# Fitting a minibinder to a GAF domain protein

The surface this binder covers is an exposed strand edge, flanked by proline-containing loops and a helix bearing both leucine and glutamate. It belongs to a GAF domain-containing protein from Alphaproteobacteria. All structures and outcomes here are computed, and none has been checked by experiment.

Target: MTTLTVDLSVLMRAQTQLNQPYSLFQTVQDICEARFGFRFLTVLKNLPGTGNVMRMHSSEPDYPTGALKPMGLTEWGKVVLDGGQSWLGNSREDVLWAFPDAELILSKGCEACACAPVVWAGRCVGVLSLNAARDSYSSEDMTDINLIAQTLAPALI

Starting binder, 80 residues: MEKKFKIIKNVTEKDMKLLMDIVKDGAFGINPFEGGEYLVLAQDAKTGQIYVFKLTEEDYKKHKEDFDKYHDEWVKKYVN

Modelled complex:
Amino acid sequence: MTTLTVDLSVLMRAQTQLNQPYSLFQTVQDICEARFGFRFLTVLKNLPGTGNVMRMHSSEPDYPTGALKPMGLTEWGKVVLDGGQSWLGNSREDVLWAFPDAELILSKGCEACACAPVVWAGRCVGVLSLNAARDSYSSEDMTDINLIAQTLAPALI
Amino acid sequence: MEKKFKIIKNVTEKDMKLLMDIVKDGAFGINPFEGGEYLVLAQDAKTGQIYVFKLTEEDYKKHKEDFDKYHDEWVKKYVN
């Protein structure tokens, strides 16, 4: 496994490639798969003033890009979108608490979700989410995921 | 406390009318689901209430043109 410093350097260089934002999203996905693993990964853009997020990237066809999620008034939204705080769920109960679409998440075998806010100028502009089986992500993983998520800012502002 | 999302699994004609009234003016997203079903996450613009509707493939296809139209209108209005 490459060091996090090496992976962050790769991500910074990915920002310079043509075909954005696809090049950056794919590089984040590839690095996250190698370091942490997931059943599926998404990138959400926060749509300020609307109470909604838009899915900008997905590794899972059943989670198509362009879809809106009304997350702004949820308790999860208050933590992640308003507060700019990471959130780590590691149980079926955590998934049910967080997401109106929990049934779809659970149907993919996912009882864990690591959600990293992308924060720009003090505001959450989006969220990187990794979804996997129960207990797949540690607090140490979450620290690294949070740093990787910040490389997404140019694609979400 | 535990009722922040309203989940409607066996969509009746009344439920479909409610859904179409909500998506006409509110934000929504549609995800395919198991067995040819679709999840529609919709927020009532007047109340803020979040709904999850489980549609059959038949109901989804019947209303697909309206869903596409209303989604594009919302995106055009609120997203750059």

Binder Gly29, in strand 2, makes a backbone hydrogen bond with target Leu68. The binder's sheet covers target Pro70, Pro100 and Leu104, while its second helix lies over target Leu47, Met54 and Leu68. Mutations always refer to the binder, and each variant is built on the template, meaning the best design so far.

## Strand 2 and the rim

Judged against the starting design, Lys4His/Glu34Lys/Tyr78Phe has a looser predicted hold. In the template, Lys4 grazes target Glu75, Glu34 rests on target Ser107 and Tyr78 on target Thr50. The variant cannot be placed reliably, so these peripheral contacts don't tell us which mutation hurts.

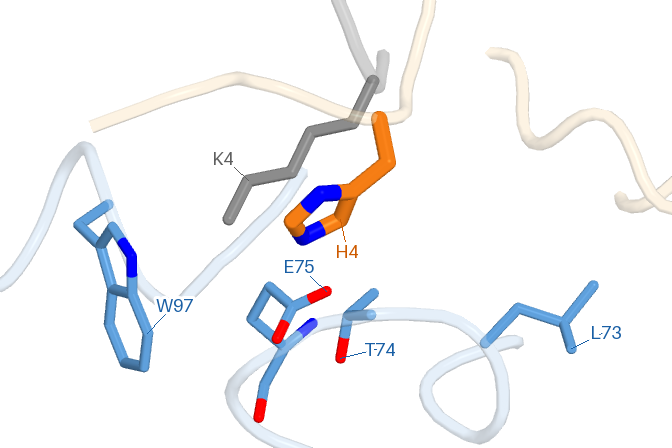
Lys4His near target Leu73, Thr74, Glu75 and Trp97, with the old side chain gray, the new orange and target residues blue. The close-ups each come from a single predicted structure, whose polar contacts are dashed; the description keeps to bonds found in a majority of the models.

With Phe28Tyr/Asn31Val, modelled binding drops sharply. Phe28 only brushes target Leu68, but Asn31 hydrogen-bonds to the backbone of target Asp62 and leans on target Leu104. Valine's side chain cannot make that bond, which may help explain why no dependable pose emerges.

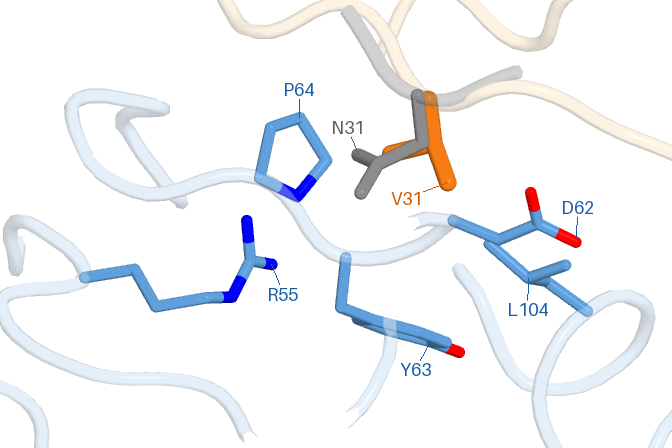
Asn31Val, laid onto the template's pose, near target Arg55, Asp62 and Leu104.

Bearing Ile30Leu/Asn31Arg, the binder is predicted to bind far less strongly, and its placement is uncertain. Ile30 hardly meets target Pro64 and Ala67. The likelier problem is arginine, which puts a long, positive side chain where a short one fitted, near target Arg55.

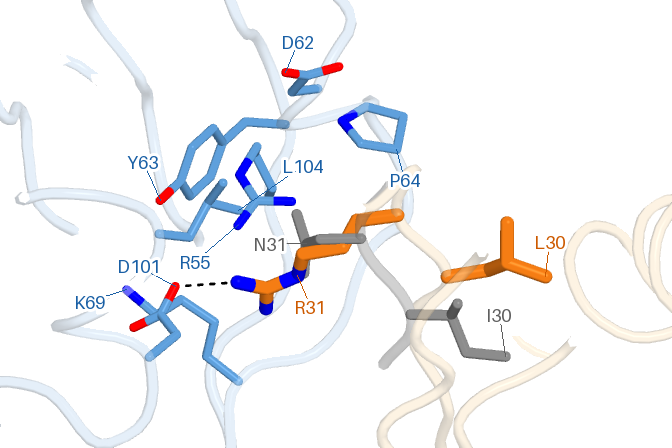
Asn31Arg and Ile30Leu with target Arg55, Asp62, Pro64 and Leu104.

Phe33Leu/Gly48Lys is expected to associate more readily, and becomes the template. Leu33 keeps target Leu104 while giving up the ring's contacts with target Glu103 and Ser107. Lys48 lies against target Leu73, which glycine scarcely reached, plausibly using its hydrocarbon stem. Binder Asn31 also switches its hydrogen bond from target Asp62 to Arg55, and binder Leu39 picks up target Asp101. Either mutation could supply the gain.

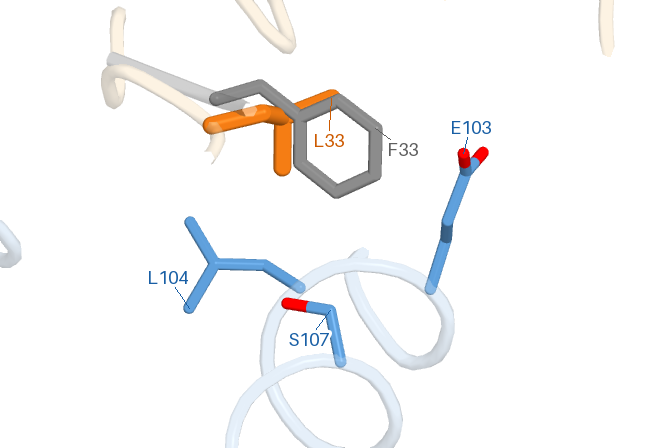
Phe33Leu beside target Glu103, Leu104 and Ser107.

Against this new template, the computed hold of Lys3Arg/Lys9Gln/Ala27Glu is much looser, with no trustworthy pose. Lys3 has no lasting contact, Lys9 skims target Glu103, and Ala27 skims target Asn52 and Leu68. A carboxylate might sit badly by that leucine, but such faint contacts explain little.

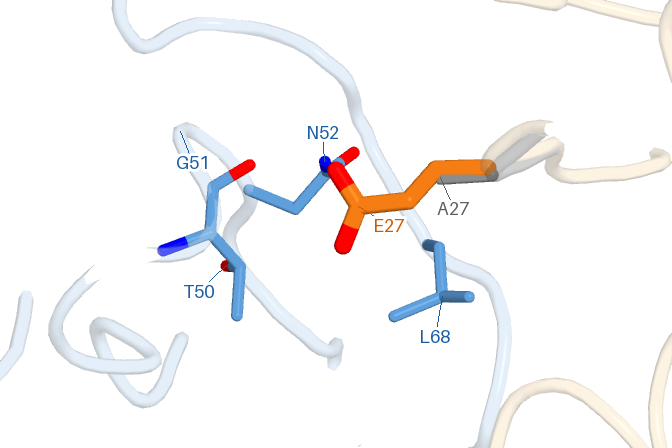
Ala27Glu, laid onto the template's pose, near target Thr50, Asn52 and Leu68.

With Ala27Pro/Ile30Val/Asn31Gln, predicted binding falls steeply. Ala27 and Ile30 are marginal contacts, whereas Asn31 hydrogen-bonds to target Arg55 and nestles against target Tyr63 and Leu104. Glutamine keeps the amide but adds a methylene, so reach may matter, although there is no reliable structure to check.

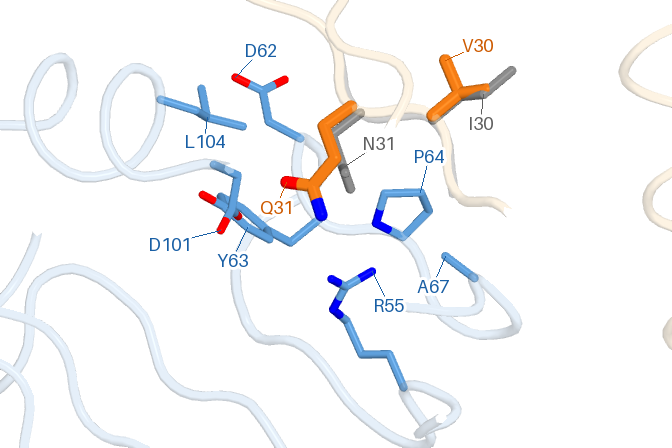
Asn31Gln and Ile30Val with target Arg55, Tyr63, Ala67 and Leu104.

## The sheet face and the second helix

Carrying Leu41Lys/Val75Ile, the binder is modelled to bind much more weakly and finds no settled position. Leu41 sits among target Lys69, Pro70, Pro100 and Asp101, and Val75 touches target Met54. Burying a charge between the prolines is probably costly, even with an aspartate nearby, though isoleucine may contribute too.

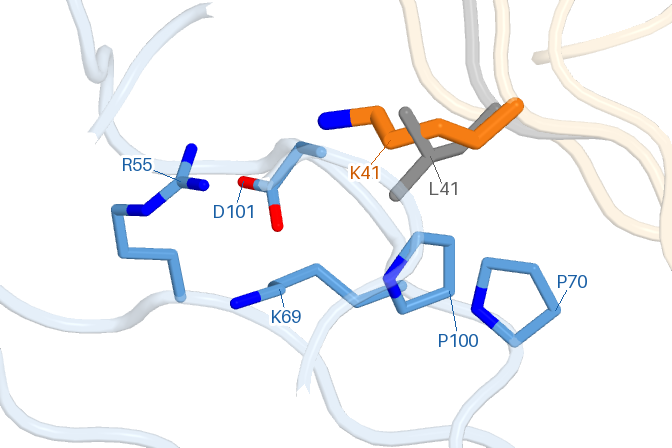
Leu41Lys among target Lys69, Pro70, Pro100 and Asp101.

Phe5Tyr/Asn31Trp/Leu41Thr is predicted to associate far less readily. It adds a hydroxyl to the ring covering target Thr74, Phe99 and Pro100, replaces the small partner of target Arg55 with an indole, and shortens the central leucine. Any of these could account for the lack of a clear pose.

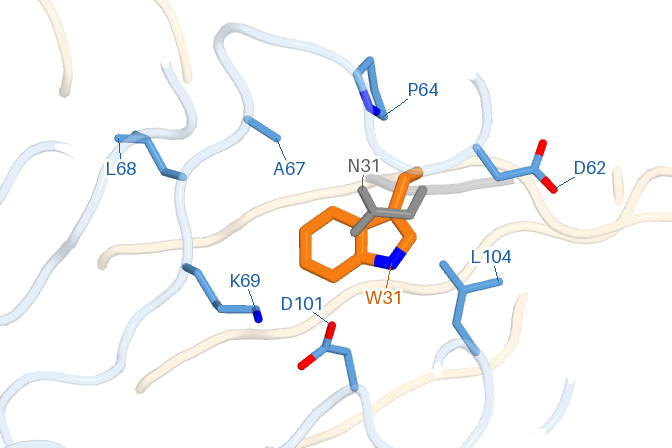
Asn31Trp with target Asp62, Pro64, Lys69 and Leu104.

Compared with the template, Phe28Trp/Trp74Phe has a far looser modelled grip and an uncertain placement. Trp74 spans target Leu47, Thr50, Asn52 and Leu68, while Phe28 just reaches that last residue. A smaller ring at 74 may cover the patch poorly, or a larger one at 28 may crowd it.

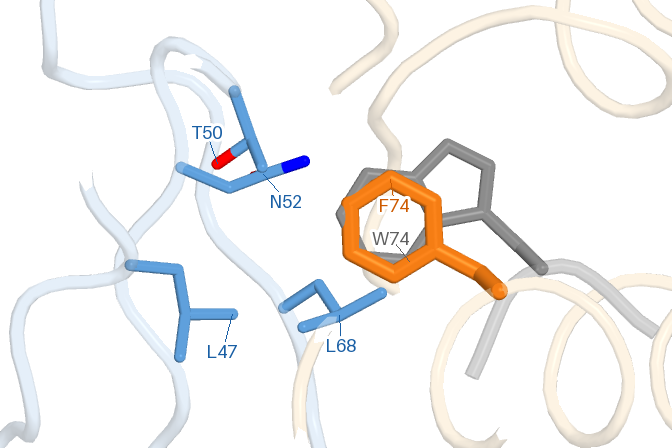
Trp74Phe beside target Leu47, Thr50, Asn52 and Leu68.

With Leu33Thr/Ile50Arg/Val79Ala, computed binding plunges and no convincing complex forms. All three original side chains make nonpolar contacts: Leu33 with target Leu104, Ile50 with target Pro70 and Pro100, and Val79 with target Leu47. Polar, charged or smaller replacements presumably cover these surfaces less well.

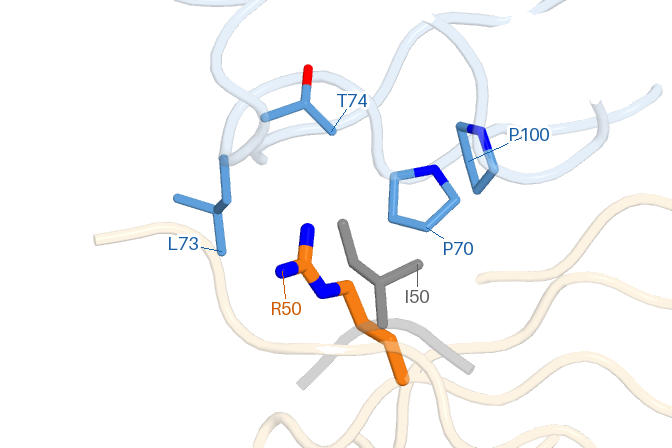
Ile50Arg near target Pro70, Leu73, Thr74 and Pro100.

Bearing Asn31Asp/Glu34Lys/Leu41Met, the binder is predicted to bind more strongly, and all three mutations carry forward. Asp31 keeps asparagine's size and its contacts with target Tyr63 and Leu104, but now forms a salt bridge with target Arg55, despite the like charge of target Asp101 nearby. Flexible, nonpolar Met41 retains leucine's partners and adds target Met71. Position 34 has no stable contact before or after, so the other two are the likelier contributors. In exchange, binder Phe5 loses target Thr74 and Phe99, and binder Ile50 loses target Pro70.

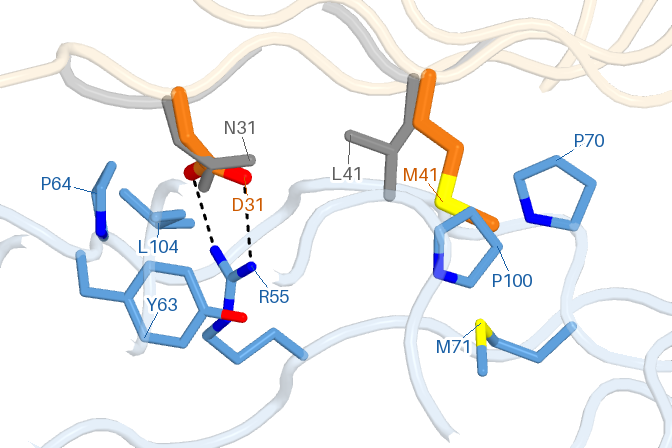
Leu41Met and Asn31Asp with target Arg55, Tyr63, Pro70, Met71 and Leu104.

Pro32Ile/Gln43Tyr/Lys54Tyr is expected to associate much less readily than this template, and its pose is unresolved. Pro32 makes only glancing contacts, Gln43 rests on target Pro70, and Lys54 forms a salt bridge with target Glu103. Tyrosine cannot replace that charge pair, and the added bulk may compound the loss.

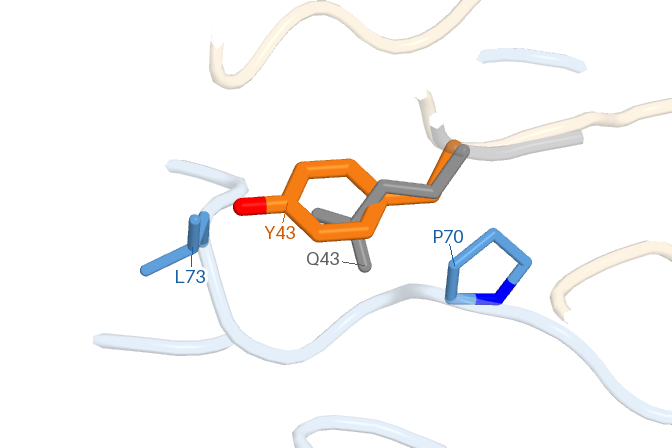
Gln43Tyr, laid onto the template's pose, beside target Pro70 and Leu73.

## The paired strand and its surroundings

Next to the template, Gly29Tyr/Ala42Phe/Val75Met has a far weaker predicted hold, without a credible pose. Gly29 pairs with the backbone of target Leu68, Ala42 grazes target Pro70, and Val75 meets target Met54. All three grow, and the aromatic rings in particular could keep the strands apart.

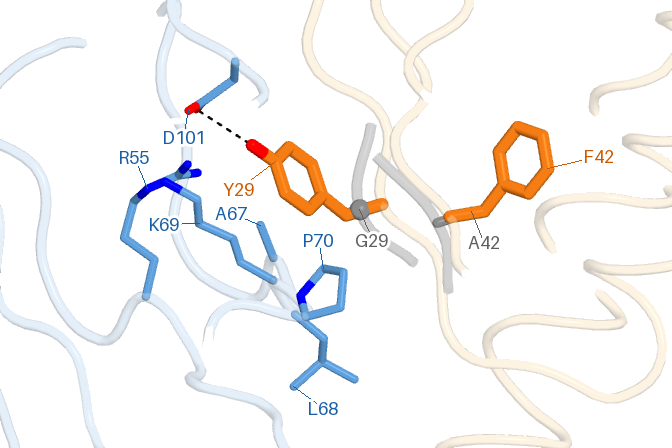
Gly29Tyr and Ala42Phe with target Ala67, Leu68, Lys69 and Pro70.

With Asp31Met/Leu33Arg, modelled binding drops heavily and the placement becomes unreliable. Methionine cannot form the salt bridge to target Arg55, and arginine replaces the leucine lying on target Glu103 and Leu104. Any attraction to that glutamate is apparently too little to compensate.

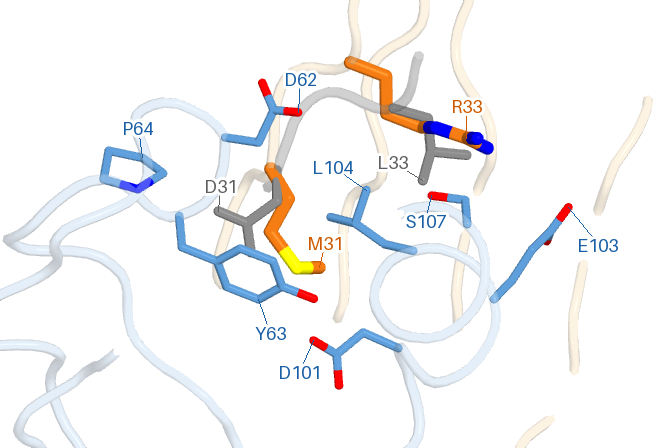
Asp31Met and Leu33Arg near target Tyr63, Asp101, Glu103 and Leu104.

Carrying Lys17Glu/Asp25Glu/Ala27Pro, the binder is computed to bind more strongly and becomes the template. Positions 17 and 25, in the first helix, make no persistent contact either way. Pro27 settles against target Asn52, which alanine only brushed, and may stiffen the loop before strand 2. Its presence here suggests that proline alone did not sink the earlier Asn31Gln variant.

Binder His71 also moves its hydrogen bond from the backbone of target Gly66 to that of Leu68. Binder Pro32 gains target Pro64 and binder Val75 gains target Leu68, while binder Met41 and Trp74 release target Asp101 and Leu47, respectively. No single mutation can be credited.

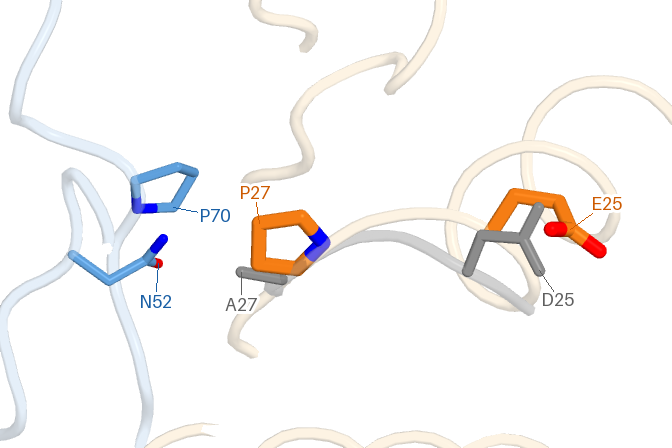
Ala27Pro and Asp25Glu with target Asn52 and Pro70.

Val11Pro/Leu33Phe/Tyr78Asn is predicted to associate less readily. Position 11 stays off the interface, and Phe33 adds target Ser107 to leucine's contacts. However, Tyr78 covers target Leu47, Thr50 and Asn52, whereas Asn78 scarcely reaches the threonine. Losing that ring is a plausible cause, though other contacts shift too, including binder His71 returning to target Gly66.

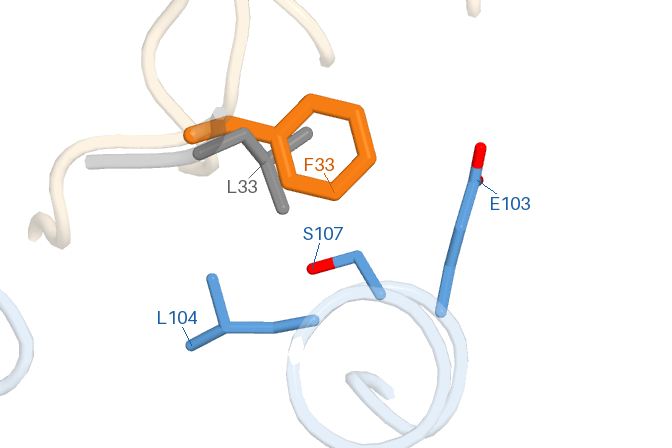
Leu33Phe beside target Glu103, Leu104 and Ser107.

Judged against the template, Lys4Arg/Met41Leu/Lys48Glu has a much looser computed hold and no well-defined pose. Lys4 forms a salt bridge with target Glu75, Met41 touches target Pro70, Met71 and Pro100, and Lys48 lies on target Leu73. Leucine served at 41 in earlier templates and arginine keeps its position positive, so the charge reversal at 48 is a suspect, though untested alone.

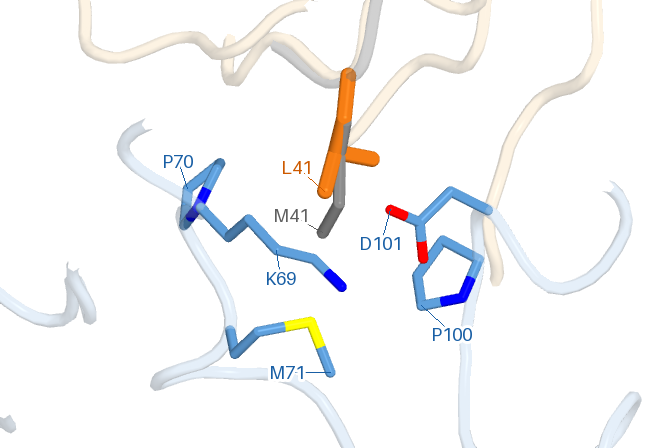
Met41Leu, laid onto the template's pose, among target Pro70, Met71 and Pro100.

## The whole interface

The best design combines Phe33Leu/Gly48Lys, Asn31Asp/Glu34Lys/Leu41Met and Lys17Glu/Asp25Glu/Ala27Pro. Its interface is confidently modelled, and its predicted binding is far better than the starting design's.

Final binder: MEKKFKIIKNVTEKDMELLMDIVKEGPFGIDPLKGGEYLVMAQDAKTKQIYVFKLTEEDYKKHKEDFDKYHDEWVKKYVN

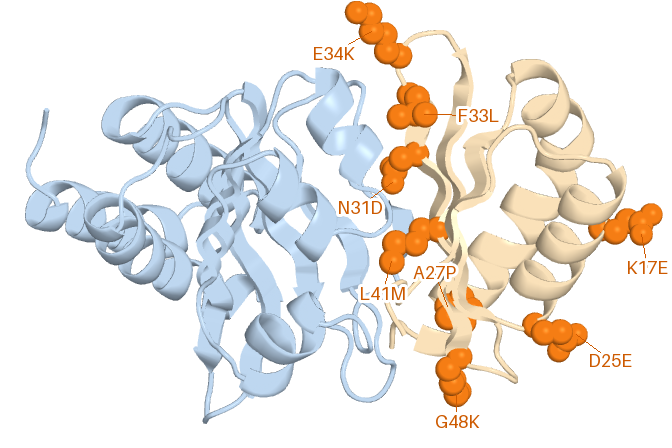
The final complex, with the target pale blue, the binder pale orange and side chains that differ from the start as orange spheres.

The predictions favor a compact binder strand 2, with glycine at 29 pairing with target Leu68 and a short polar residue at 31, preferably aspartate, facing target Arg55. Around these, they favor nonpolar side chains: binder Leu33 and Leu39 on target Leu104, Met41 between target Pro70 and Pro100, and Ile50 and Val52 on the latter proline.

At the rim, the favored design sets binder Lys4 and Lys54 against target Glu75 and Glu103, Lys48 on target Leu73, Pro27 on target Asn52, and an aromatic residue at 78 over target Leu47 and Thr50.

Because the mutations come in groups, what to avoid is inferred. The predictions disfavor long or nonpolar side chains at binder position 31, bulk at 29 and 42, polar or charged residues at 41 and 50, smaller side chains at 74 and 78, and loss of the contacting lysines.